Reshaping a helical minibinder against a DivIVA domain protein

The target is a DivIVA domain-containing protein from Microbacterium, and the sequence used here may be just one domain of it.

Target sequence: MAKKARQPLEEWLASHPLRKPGLFGGEGYSRRAVDEVTDKIVDRLRADRQYMDLIKKLDFPRAPRAEAYDIAAVDDLFDNLKWGSDPRH

Starting design: SLSLMRQHGIALVEEFKGDPERAQDRAEIIAALEAGATDDELRALFAKNKVRDRERKRARNAQ

The starting design is a 63-residue minibinder with three helices. Its first helix lies along the target's Asp48 to Lys56 stretch, with binder His8 also reaching across to target Lys82 and Gly84. Side chains from the first and third helices gather around the target's Trp83.

Every structure and outcome here comes from computer prediction, and none from a laboratory measurement. Each variant is built on the incumbent, the best design so far, and compared with it.

The first variant combines Leu2→Phe, Gln7→Met and Ala11→Pro. Leu2 grazes the target's Asp48, Gln7 hydrogen bonds to the backbone of target Asp48 and Gln50, and Ala11 rests against target Gln50 and Met52. When these mutations enter the incumbent, predicted binding declines, and no reliable pose emerges. Methionine cannot replace glutamine's hydrogen bonds, and proline tends to disrupt a helix. Either could contribute, though the variant does not separate the causes.

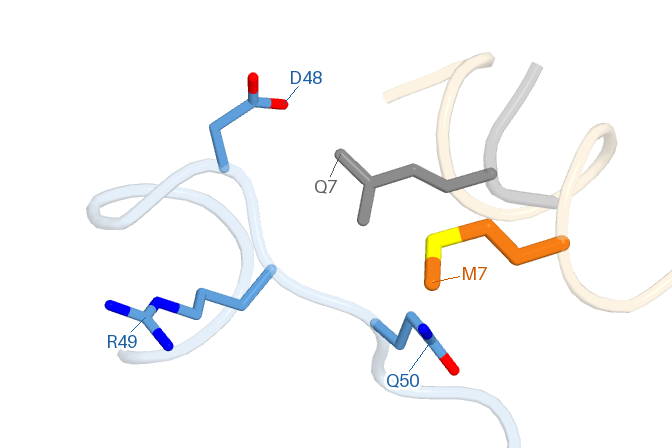
Gln7→Met beside target Asp48, Arg49 and Gln50, with the old side chain in gray, the new one in orange and the target's residues in blue. Only one of the repeated predictions is pictured each time, with dashes for its possible hydrogen bonds; the description keeps to bonds found in a majority of the models.

Next comes His8→Asn. The histidine hydrogen bonds to the target's Gln50 and the backbone of its Lys82, while packing against its Tyr51, Met52 and Gly84. This variant is expected to be less able to bind, and its position on the target is uncertain. In this setting, the smaller amide may not make up for the ring's packing.

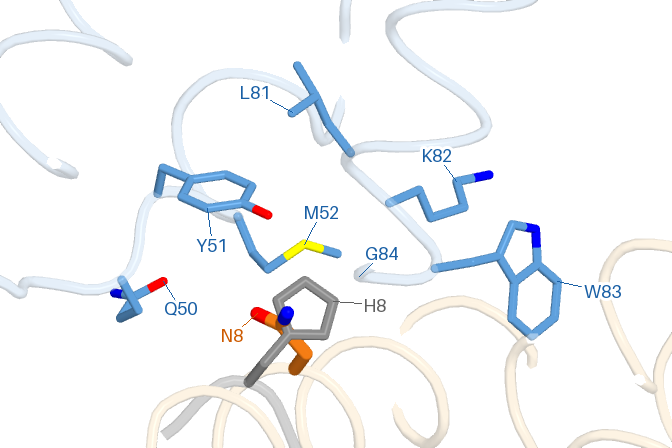
His8→Asn among target Gln50, Tyr51, Met52 and Leu81 to Gly84.

Leu12→Met changes a side chain that lies against the target's Met52 and Trp83. The computed verdict is a roughly equivalent binder, though without a trustworthy pose. Exchanging one medium-sized hydrophobic residue for another plausibly changes little. The incumbent keeps Leu12.

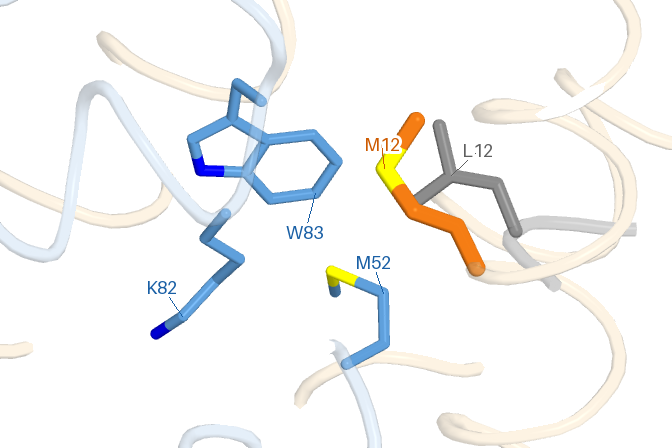
Leu12→Met near target Met52, Lys82 and Trp83.

His8→Phe returns to the histidine that spans the target's Gln50 and Lys82 segments. With this mutation, modelled binding declines and the binder has no clear placement. Phenylalanine offers a ring but no side-chain hydrogen bonds, which suggests that this site needs a polar group.

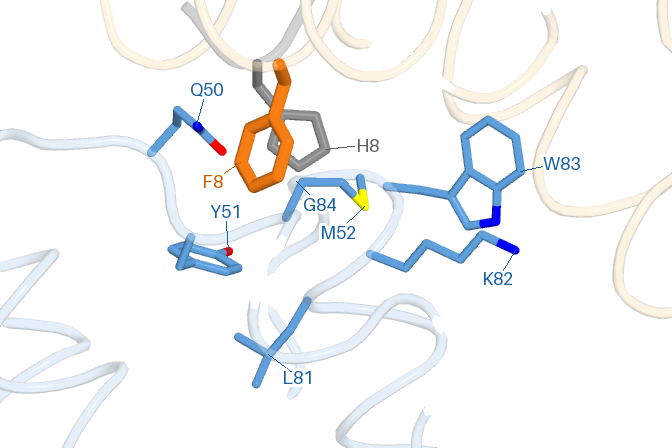
His8→Phe with target Gln50, Tyr51, Met52 and Leu81 to Gly84.

Phe46→Tyr and Asn49→Gln alter two third-helix residues that lean on the target's Trp83. The pair is predicted to leave the binder about as able to bind as before. Gln49 still packs against the tryptophan, Tyr46 only brushes it, and binder Glu15 stops packing against target Lys56. These conservative swaps seem to add nothing useful, and neither is kept.

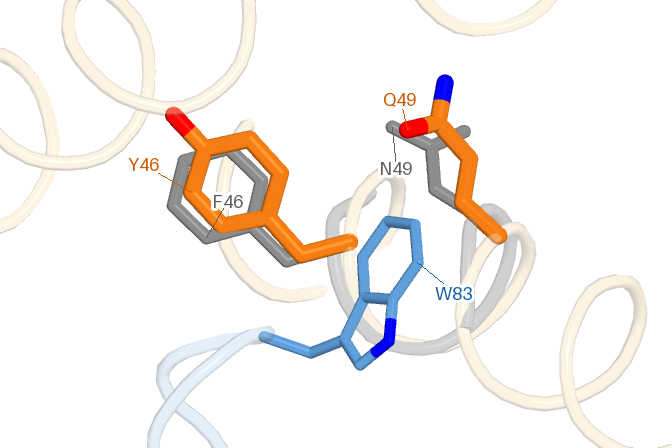
Phe46→Tyr and Asn49→Gln around target Trp83.

The next variant pairs Leu12→Phe with Glu28→Gln. Leu12 touches target Met52 and Trp83, while Glu28, on the second helix, has no lasting contact with the target. The prediction is a greatly improved binder, and it becomes the incumbent.

Phe12 keeps both of leucine's partners and adds target Lys82, while Gln28 stays off the interface. Binder His8 now reaches target Trp83, and binder Glu15 meets target Met52, though it also comes near the like-charged target Asp53. Binder Gln7 loses its hydrogen bonds to the target backbone, and binder Ala11 leaves target Met52. A larger ring filling the space beside the tryptophan is an attractive explanation, but the removal of Glu28's charge may also matter.

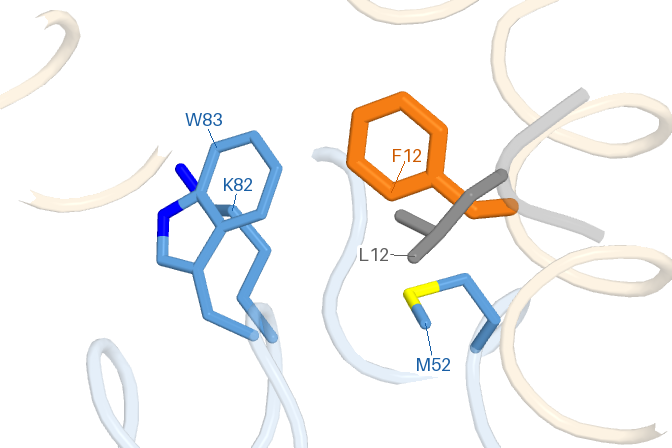
Leu12→Phe with target Met52, Lys82 and Trp83.

Glu15→Gln, Asp25→Ser and Asn49→Tyr arrive together. Glu15 forms a salt bridge with target Lys56 and lies against target Met52 and Asp53, while Asp25 and Asn49 both touch target Trp83. Once they are introduced, predicted binding falls sharply. Gln15 hydrogen bonds to Lys56, and Ser25 and Tyr49 still meet the tryptophan. Elsewhere, binder His8 loses Trp83, and the binder's own Asp53 loses a salt bridge to target Lys82. Those losses may contribute, but the surviving contacts make such a large drop hard to explain.

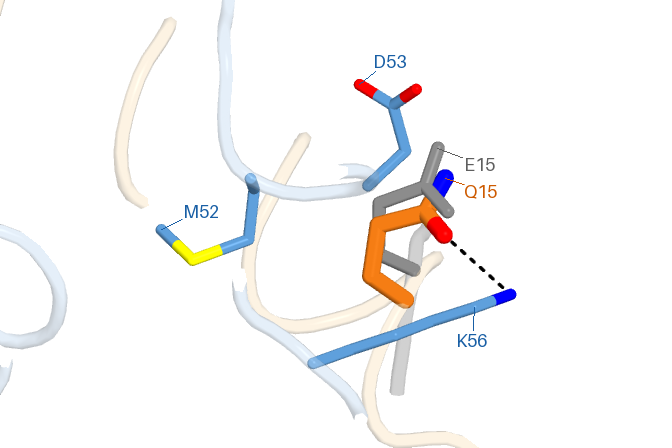
Glu15→Gln next to target Met52, Asp53 and Lys56.

Another variant carries Ala11→Arg, Arg22→Val and Lys50→Arg. Ala11 sits against target Gln50, and Arg22 lies near the like-charged target Lys82. Lys50 packs against target Asp79 and Trp83 and hydrogen bonds to target Asn80 and Ser85. The variant is expected to be far less able to bind, and no dependable pose is found. Arginine could crowd alanine's small space or fit poorly into lysine's hydrogen bonds, and valine is a weak helix former.

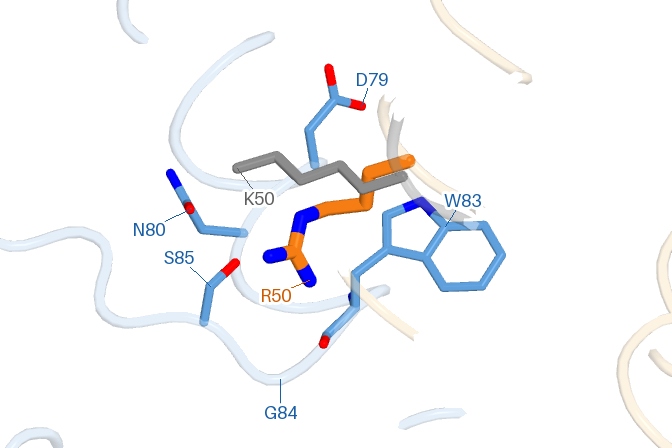
Lys50→Arg, laid onto the earlier design's pose, near target Asp79, Asn80, Trp83, Gly84 and Ser85.

His8→Gln is combined with Phe12→Leu, which restores the original leucine. His8 at this point packs against target Tyr51, Met52, Trp83 and Gly84 and hydrogen bonds to the backbone of Lys82 and Gly84. Phe12 contacts target Met52, Lys82 and Trp83. The computed verdict is a severely impaired binder with no settled placement. The result fits a useful role for Phe12, although Gln8 could account for some or all of the loss.

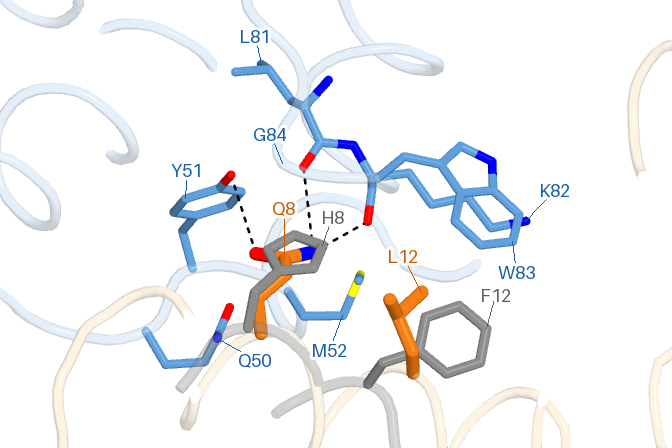
His8→Gln and Phe12→Leu among target Gln50, Tyr51, Met52 and Leu81 to Gly84.

Ala11→Met and Asp25→Phe enlarge residues that touch the target's Gln50 and Trp83, respectively. With both in place, modelled binding drops steeply and the pose becomes uncertain. Crowding at either site is plausible. Each replacement of Ala11 so far has accompanied a loss, but always alongside other mutations.

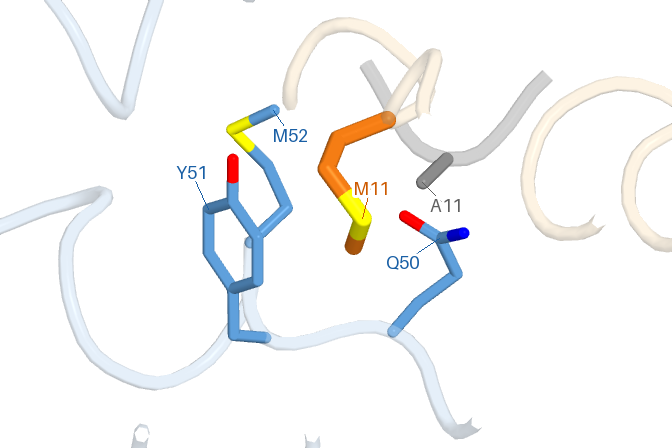
Ala11→Met, overlaid on the earlier design's pose, with target Gln50, Tyr51 and Met52.

Met5→Ile changes a first-helix residue that only skims the target's Gly84. The variant is predicted to be less able to bind. Ile5 makes the same faint contact, so the interface offers no explanation. Isoleucine branches close to the backbone and may suit this helix less well.

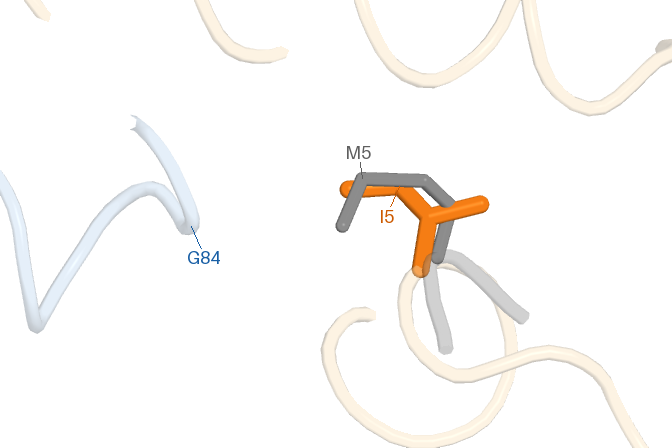
Met5→Ile beside target Gly84.

Lys57→Ser removes a salt bridge to target Asp79, along with a positive charge near target Lys82. The predicted verdict is an equivalent binder, so Lys57 stays. Ser57 makes no persistent contact, while binder Asp53 gains a hydrogen bond to target Trp83 and binder Glu15 packs against target Lys56. The lost attraction may be offset by these gains and by reduced repulsion.

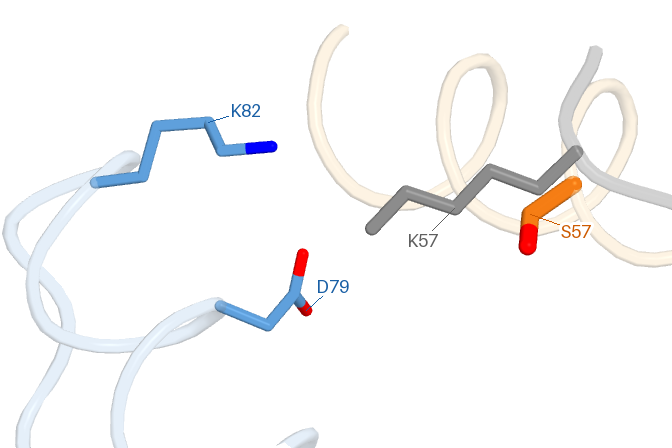
Lys57→Ser near target Asp79 and Lys82.

Phe16→Arg and Phe46→Met replace two aromatic residues. Phe16 rests against target Met52 and Lys56, and Phe46 lightly touches target Trp83. When both mutations are made, computed binding declines dramatically, with no convincing pose. Arginine would put a positive charge beside Lys56, and losing both rings might also loosen the packing among the binder's helices.

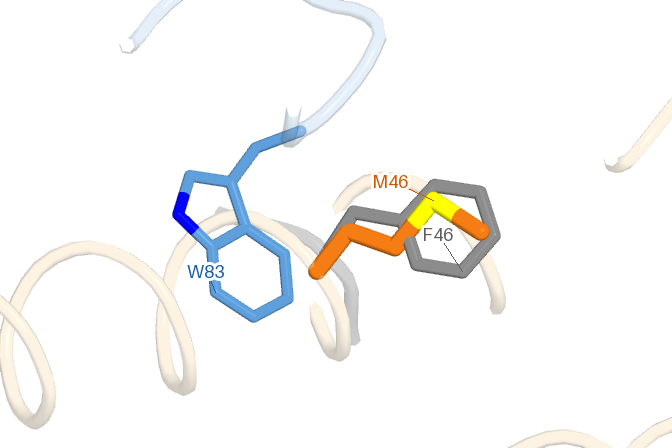
Phe46→Met, placed on the earlier design's pose, beside target Trp83.

His8→Asn now appears again, this time in a binder carrying Phe12 and Gln28. Here the histidine packs against target Tyr51, Met52, Trp83 and Gly84 and bonds to the backbone of Lys82 and Gly84. The variant is expected to be better able to bind, and it takes over as the incumbent.

Asn8 hydrogen bonds to target Tyr51 and to the backbone of target Leu81 and Lys82, and it still packs against Met52. Its neighbors adjust as well: binder Leu4 reaches target Gly84, and binder Ala11 regains target Met52 as Phe12 leaves it. Binder Asp25 loses target Trp83. The same mutation lowered predicted binding in the starting design, so its value depends on the rest of the binder. Perhaps Phe12 supplies enough packing nearby for a compact hydrogen-bonding residue to serve better than a ring.

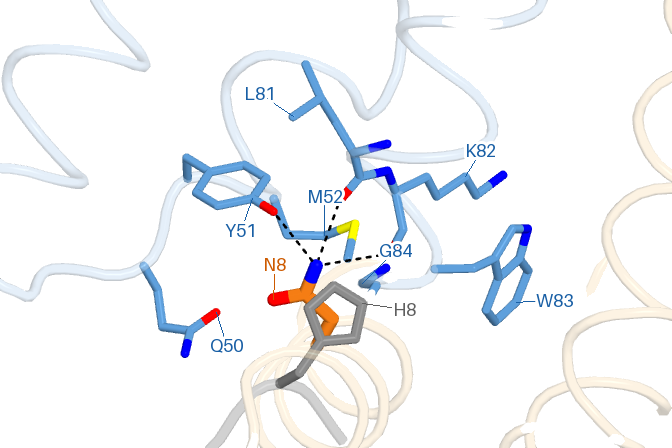
His8→Asn amid target Gln50, Tyr51, Met52 and Leu81 to Gly84.

Phe46→Leu, Lys50→Gln and Lys57→Asn all fall on the third helix. Phe46 contacts target Trp83, and Lys50 lies against target Asp79 and Trp83 while hydrogen bonding to Asn80 and Ser85. Lys57 now forms a salt bridge with target Asp75. The modelled verdict is a much impaired binder that cannot be placed reliably. Removing two positive charges opposite an acidic stretch, together with a ring beside the tryptophan, probably weakens this whole face. Since Lys57→Ser was tolerated earlier, positions 46 and 50 are the likelier suspects.

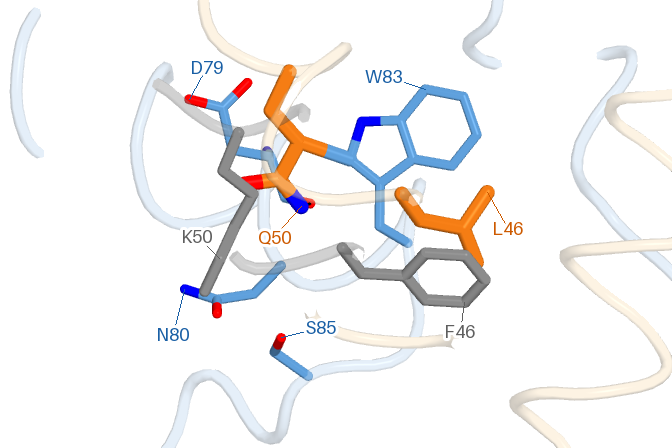
Lys50→Gln and Phe46→Leu with target Asp79, Asn80, Trp83 and Ser85.

Arg26→His changes a second-helix residue with no regular contact with the target. With this mutation alone, predicted binding falls sharply and the pose is no longer dependable. No direct contact accounts for this. The arginine may support the binder's fold or contribute through its charge.

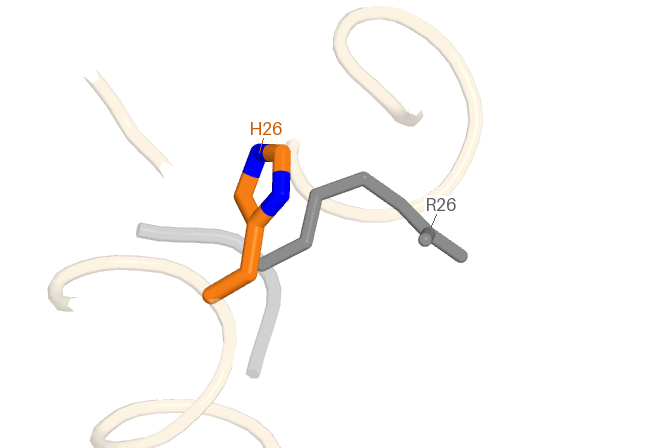
Arg26→His, with no target residue close enough to be drawn.

Gly9→Ala, Glu15→Tyr and Asn49→Leu make up the next variant. Gly9 has no stable contact with the target. Glu15 packs against target Met52 and Asp53 and has a backbone hydrogen bond with target Lys56, while Asn49 touches target Trp83. The variant is predicted to be better able to bind, and all three mutations pass into the incumbent.

Tyr15 lies against target Asp53 and Lys56, Leu49 packs against Trp83, and Ala9 remains off the interface. Binder Leu4 shifts from target Gly84 to Arg49, and binder Gln7 recovers its hydrogen bonds to the backbone of target Asp48 and Gln50. Binder Asn8 gives up its bonds to target Leu81 and Lys82. Alanine may steady the helix, tyrosine offers a broad uncharged surface, and leucine is a natural partner for tryptophan, but their contributions cannot be separated.

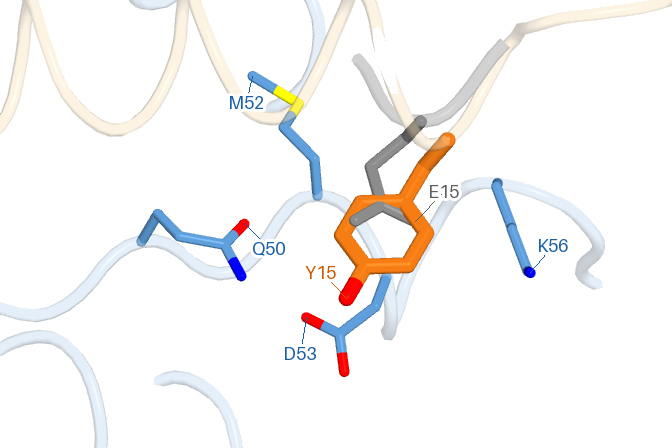
Glu15→Tyr alongside target Gln50, Met52, Asp53 and Lys56.

That variant is the best design overall, carrying His8→Asn, Gly9→Ala, Leu12→Phe, Glu15→Tyr, Glu28→Gln and Asn49→Leu. It is predicted to bind far better than the starting design, and its interface is modelled with confidence.

Final design: SLSLMRQNAIAFVEYFKGDPERAQDRAQIIAALEAGATDDELRALFAKLKVRDRERKRARNAQ

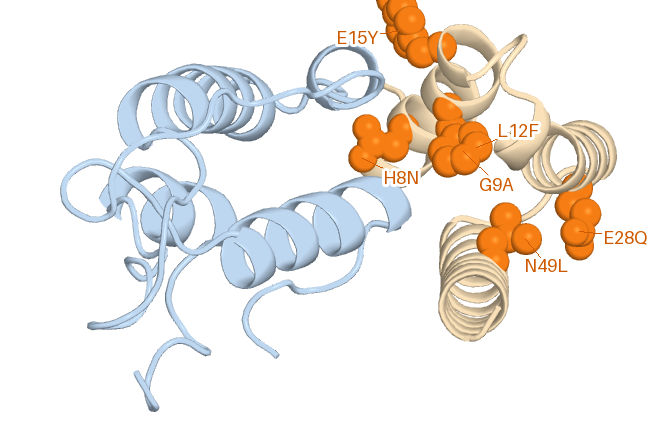
The whole final complex, with the target in pale blue, the binder in pale orange and the side chains that differ from the start as orange spheres.

The predictions favor a binder that surrounds the target's Trp83. Binder Phe12, Phe46 and Leu49 provide hydrophobic surface there, helped by Arg22, Asp25, Lys50 and Asp53. Along the target's Asp48 to Met52 stretch, they favor hydrogen-bonding side chains at binder positions 7 and 8 and a small alanine at 11, with asparagine preferred at 8 once Phe12 and Gln28 are present. Aromatic rings at binder positions 15 and 16 cover target Lys56. On the third helix, the favored design uses Lys50 to hydrogen bond with target Asn80 and Ser85, and Arg54 to pair with target Asp76 and Asp79. Its Lys57 also meets Asp79 but appears replaceable.

The clearest predicted liabilities are phenylalanine at binder position 8, isoleucine at 5 and histidine at 26, each tried alone. Combined mutations also argue, less firmly, against proline or bulk at 11, arginine at 16, nonaromatic residues at 46 and replacing Lys50.